Interviewer: What surface of the target does this minibinder cover?

Designer: The target is a DJ-1/PfpI domain-containing protein from Panagrolaimus. The binder lays its first helix against a largely hydrophobic helical face, while its first and third strands pair with target strands. Every structure and binding effect here comes from computation, not measurement.

Interviewer: The target sequence is: MSRSCVYLTKIKLQNDRLVTFLKKHDEAGKLLAAICGAPVIFAQNKIGVGGKMTSYPNDKEKIENAGYVYDELDVVVSNNIVTSRAPGTAFEFALKLVEILVGETTSMELAKTLLYVQ

The starting binder is: ESSAAALMAIVIPLLLVAARRAADDDDDDEVVVVIKFGGDGYTYFFFLGGGRVRVYYTDSDDMSEEDAEDARANAPDVDEILDQ

Here is the predicted structure of the unmutated complex.
């Protein structure tokens, strides 16, 4: 956990500003991704409403009641929105993002490497 | 606590690969990844762009609406950071 991430900056941000960035990215058709409890944030702000979504299982009713089609797959892609469920689905989640952004070949190479490390 | 750290240890290295490859094609933010695990009460935002992964976090969505409003009032302006 105490890893020094050269490319990371940790700061506490104003939540309504972060929601504004999420909506701006969604409107531009840019990739949005959420895992575990974070899909509820998309649902609370009507990001991708009417589409498919997954989440940590305890959040199913919240997401369905917000107008989404809940899907229990490990990783769900609906237009520009990618959601996933838990630490146990995190590899598939991240590998799907790599596939979308930089291609299937790179994603498959990383998947092979991560399976040997796990 | 350790569950959030495990999730980040899995996701961050893969996001760094994606960010470096995407930066070769585009200098704008391409992806926002939002992670929330119920154990630590924090929501983490990852912005990929410019060959970097920037991490921001807040505990406001796990707080009462009053507490969340106070946290929002005191958080730094993310627009200034993203304009760099």
């Amino acid at each position: 956990m105490s890893r020094s991430c050269v490319y990371l900056t940790k700061i506490k941000l104003q939540n309504d500003r972060l929601v504004t960035f999420l909506k701006k990215h969604d409107e531009a058709g840019k990739l949005l991704a959420a895992i575990c409890g974070a899909p509820v944030i998309f649902a609370q702000n009507k990001i991708g409403v009417g589409g498919k979504m997954t989440s940590y299982p305890n959040d199913k009713e919240k997401i369905e009641n917000a107008g989404y089609v809940y899907d229990e797959l490990d990783v769900v892609v609906s237009n520009n929105i990618v959601t996933s469920r838990a630490p146990g689905t995190a590899f598939e989640f991240a590998l799907k993002l790599v596939e979308i952004l930089v291609g299937e070949t790179t994603s498959m190479e990383l998947a092979k490497t991560l399976l040997y490390v796990q | 606590e350790s569950s959030a750290a495990a999730l980040m240890a899995i996701v961050i290295p893969l996001l760094l690969v994606a960010a470096r490859r995407a930066a070769d094609d585009d200098d704008d933010d391409e992806v926002v990844v939002v992670i929330k695990f119920g154990g630590d009460g924090y929501t983490y935002f990852f912005f990929l762009g410019g060959g970097r992964v920037r991490v921001y976090y807040t505990d406001s969505d796990d707080m009462s609406e009053e507490d969340a409003e106070d946290a929002r009032a005191n958080a730094p302006d993310v627009d200034e950071i993203l304009d760099q």

What happens with R20F+Y57S?

Designer: Predicted binding is about unchanged, so the starting design stays. In the first helix, F20 reaches target L101 and V102, where arginine has no steady partner. In the third strand, S57 gives up tyrosine's packing against target K10 and I11 but still pairs through its backbone. A gain and a loss may cancel.

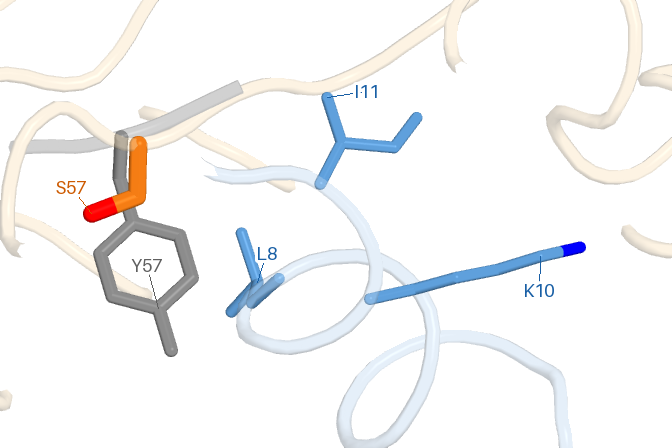
Y57S beside target L8, K10 and I11, with the old side chain gray, the new one orange and target residues blue. These views use one predicted model apiece and draw its polar contacts as dashes; the text counts only contacts that most of the models share.

Interviewer: And L7M, in the first helix?

Designer: It is predicted to improve binding and is kept. Leucine touches target I35 and A90, whereas methionine lies against I35, C36, A86 and P87. Its longer, flexible side chain probably fits this mostly nonpolar patch better.

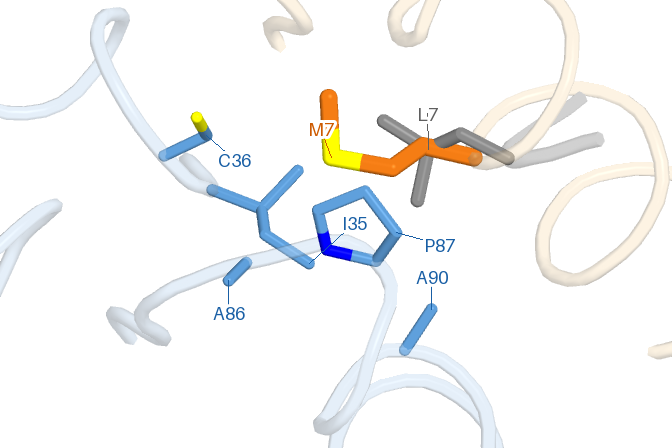
L7M among target I35, C36, A86, P87 and A90.

Interviewer: What about A18P+V53P?

Designer: That mutant is a far poorer predicted binder, with no reliable placement on the target. Binder A18 normally meets target V98 and V102 from the first helix, and V53 meets target L8 from the third strand. Proline lacks a backbone hydrogen-bond donor and could disrupt either element.

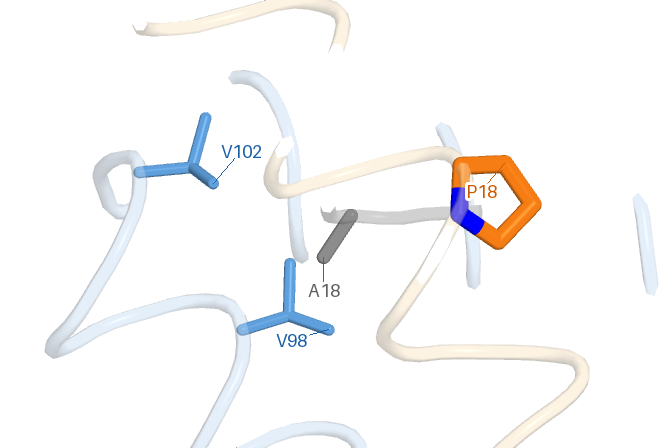
A18P with target V98 and V102.

Interviewer: How does L16V+G51Q+D79R fare?

Designer: It comes out level with the best design so far in the prediction and is not kept. Helix position 16 loses target V6, strand position 51 loses a faint touch on target C5 and V6, and loop position 79 has no steady partner either way. These contacts appear dispensable.

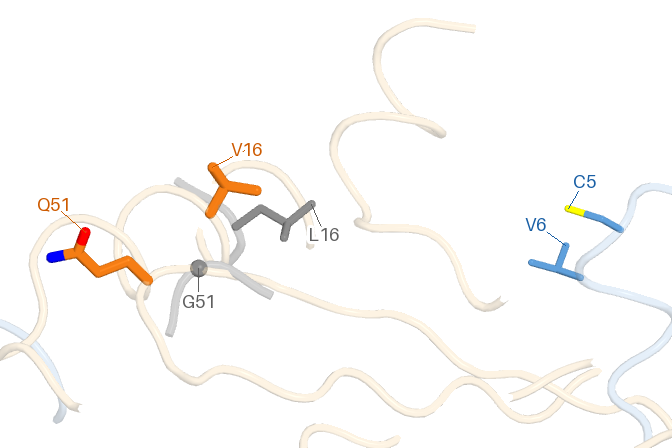
G51Q and L16V near target C5 and V6.

Interviewer: What does G38P+R72K do?

Designer: The pair is computed to be favorable, and both carry forward. Loop residue G38 has no lasting contact, but proline there rests against target C36, G37 and Y56, and may also stiffen the loop. Position 72, in the second helix, has no steady contact before or after. Proline is the likelier contributor, though no mutant separates them.

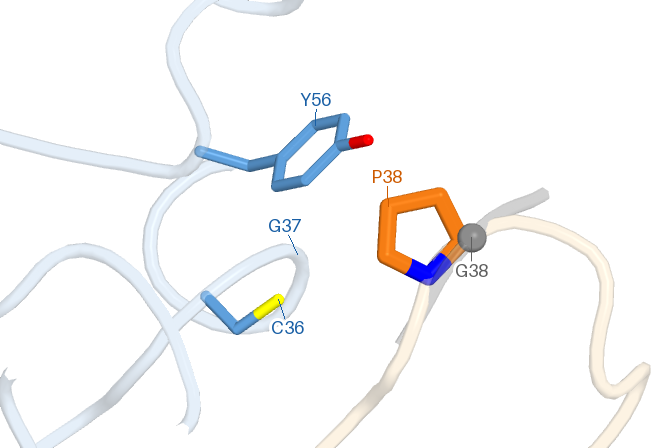
G38P with target C36, G37 and Y56.

Interviewer: And nearby K36Q?

Designer: It is predicted to impair binding. Both residues, at the end of the first strand, make a backbone hydrogen bond to target G37 and touch G37 and A38. The binder shifts and loses a positive charge, but the local contacts do not explain the result.

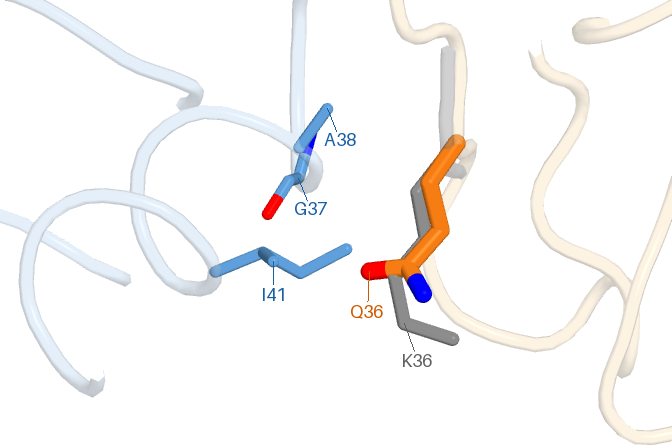
K36Q beside target G37, A38 and I41.

Interviewer: What about R21M, back in the first helix?

Designer: It is computed to be roughly neutral, so arginine stays. Methionine settles against target T106, which arginine only grazes, yet that closer contact brings no clear predicted benefit.

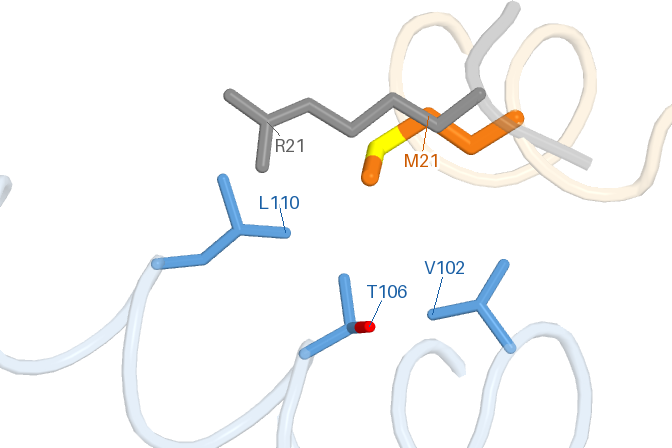
R21M near target V102, T106 and L110.

Interviewer: How does E30V+A68R turn out?

Designer: It comes out behind in the prediction. In the first strand, position 30 trades a backbone hydrogen bond with target L31 for nonpolar contact with target L101. Position 68, in the second helix, has no regular partner in either form. The binder shifts, and I cannot assign the loss to one mutation.

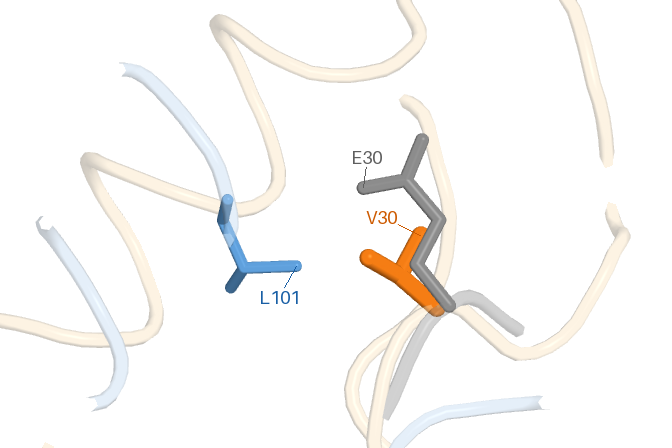
E30V with target L101.

Interviewer: And E30V+D59E?

Designer: This combination is predicted to boost binding and becomes the best design so far. V30 makes the same trade. In a loop, D59 only brushes target K12 and N15, while E59 lies against K12 and forms a salt bridge. Glutamate's extra reach plausibly helps, although its effect is not isolated.

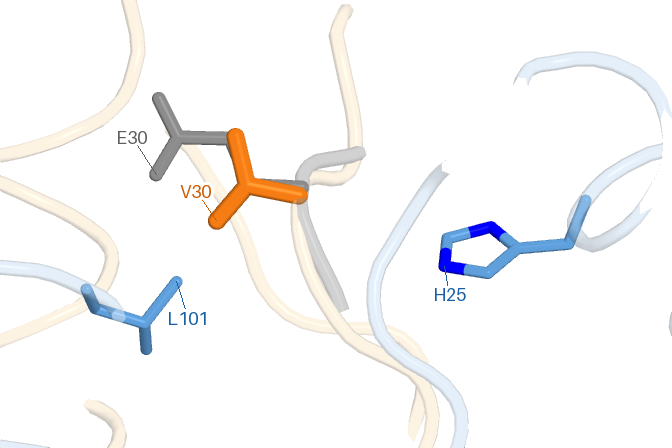
E30V with target H25 and L101.

Interviewer: What happens with I10Y+V11E+Y57W?

Designer: It is computed to be strongly unfavorable, and the binder sits differently altogether. Binder I10 and V11 normally cover target A90, F91, F93 and A94 between them, and their replacements leave that face. W57 moves to target V6, losing the backbone pairing with target I11 and L13. A charge at hydrophobic position 11 is a likely problem, but either larger ring could contribute.

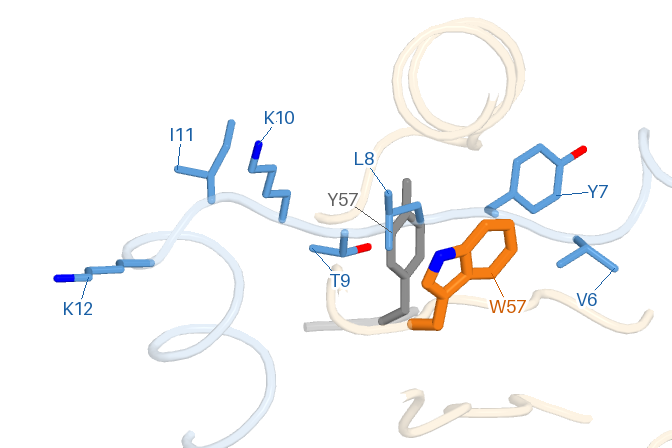
Y57W alongside target residues V6 through K12.

Interviewer: And I10Q+Y57R?

Designer: That is predicted to diminish binding sharply. Q10 keeps target A90 but loses F91, whose ring probably prefers a nonpolar neighbor. R57 loses both the packing and the backbone bonds along the target strand. Since the serine mutant retains pairing and holds level, pairing may matter more than the tyrosine ring.

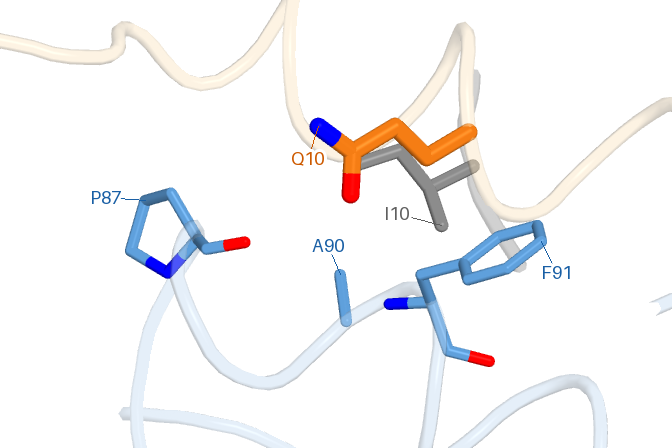
I10Q near target P87, A90 and F91.

Interviewer: What about M7Q+E59D?

Designer: It falls far behind in the prediction. Q7 retains target P87 but lets go of I35 and C36, suggesting that a polar chain of similar length cannot replace methionine. D59 still forms the salt bridge to target K12, though without the packing. Both mutations may cost something.

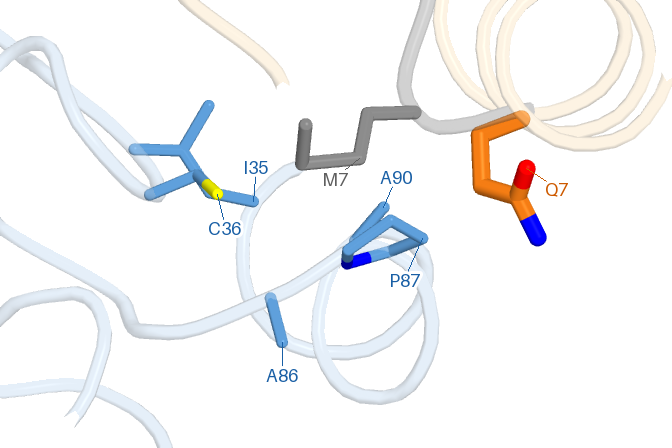
M7Q among target I35, C36, A86, P87 and A90.

Interviewer: How does T58I do?

Designer: It is a much poorer predicted binder. This loop threonine hydrogen-bonds to the backbone of target L13 and touches L18. Isoleucine has no hydroxyl and instead meets target I11 and L13 as the binder shifts. A small polar side chain seems to help position this loop.

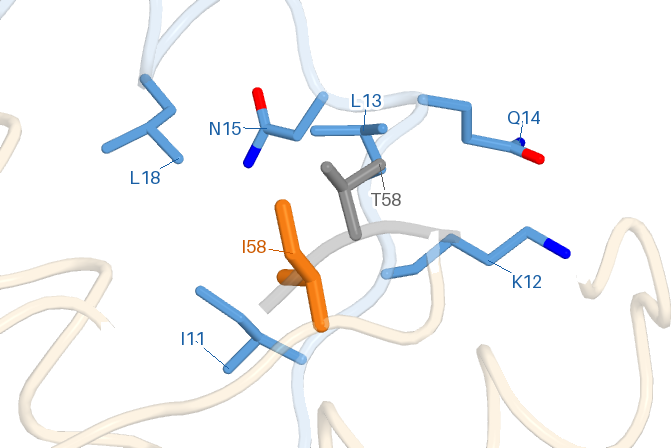
T58I beside target I11 through N15 and L18.

Interviewer: And V32F+Y56L?

Designer: The pair is predicted to impair binding severely. In the first strand, F32 keeps valine's packing against target L22, H25 and L32 and its strand pairing, but loses a backbone hydrogen bond to H25. In the third, Y56 spans target I11, L13, L18 and F21, while leucine reaches only I11. Crowding at 32, lost coverage at 56, or both could be responsible.

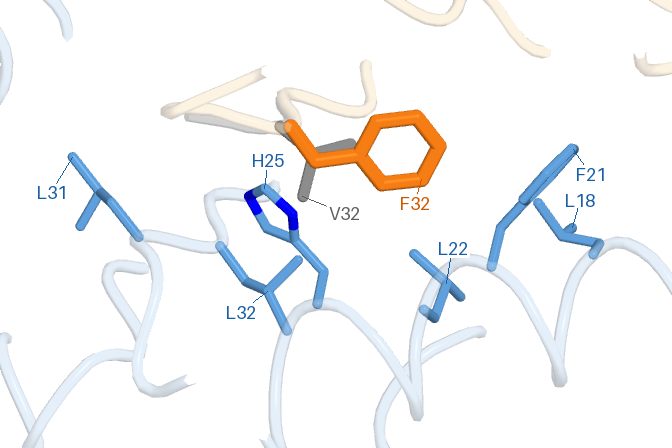
V32F among target L18, F21, L22, H25, L31 and L32.

Interviewer: What does D28E do?

Designer: It is computed to be unfavorable. The loop aspartate forms a salt bridge with target K30, which glutamate hardly contacts. The charge is the same, so the longer side chain probably suits the spacing less well.

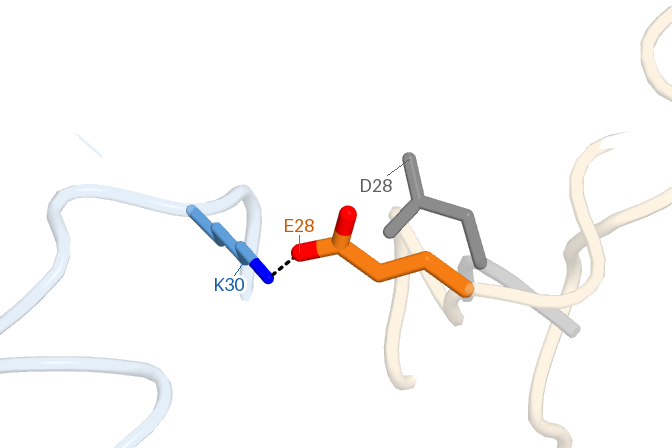
D28E with target K30.

Interviewer: And D29P+F37Y+A68R?

Designer: This mutant comes out ahead in the prediction and is kept. P29 exchanges a backbone hydrogen bond to target K30 for packing against target H25, perhaps steadying its loop. In another loop, Y37 only skims target C36 and P87, which phenylalanine contacts more fully, and R68 has no steady partner. No single mutation can take the credit. Binder V11 loses target A90 and A94 here, as it does in several poorer mutants, so that loss alone cannot explain their outcomes.

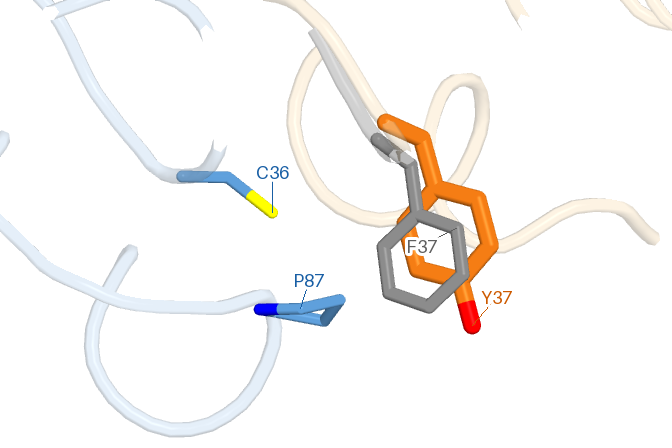
F37Y with target C36 and P87.

Interviewer: Which design is best overall?

Designer: The one carrying L7M+D29P+E30V+F37Y+G38P+D59E+A68R+R72K. It is a far better predicted binder than the start, with a confidently modelled interface.

Its sequence is: ESSAAAMMAIVIPLLLVAARRAADDDDDPVVVVVIKYPGDGYTYFFFLGGGRVRVYYTESDDMSEEDREDAKANAPDVDEILDQ

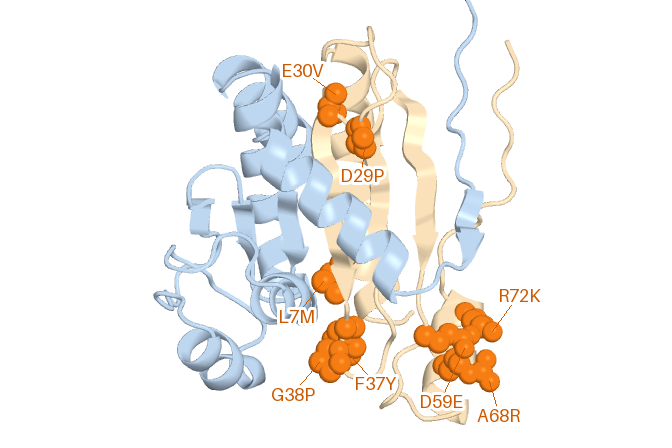
The final complex, with the target pale blue, the binder pale orange and side chains that differ from the start as orange spheres.

Interviewer: So what does this target want from a binder?

Designer: The predictions favor a nonpolar helix face, with flexible M7 against target I35, C36 and P87, and binder I10, V11, L14, L15 and A18 along the target helix from A90 to L101. They also favor backbone pairing through binder V32, V34 and K36 with target L31 to G37, and through binder V55 and Y57 with target I11 and L13. Compact valine at 32 and broad tyrosine at 56 are preferred, at least as a pair.

Around that core, the preferred binder has D28 facing target K30, E59 facing target K12, lysine at 36 and a small hydroxyl-bearing residue at 58. Prolines appear to suit loop positions 29 and 38. The predictions argue against lengthening D28 or making T58 hydrophobic. Less certainly, because the mutations come in combinations, they argue against prolines within the helix or third strand, polar or charged residues at 7, 10 and 11, and changes that undo the strand pairing at 57.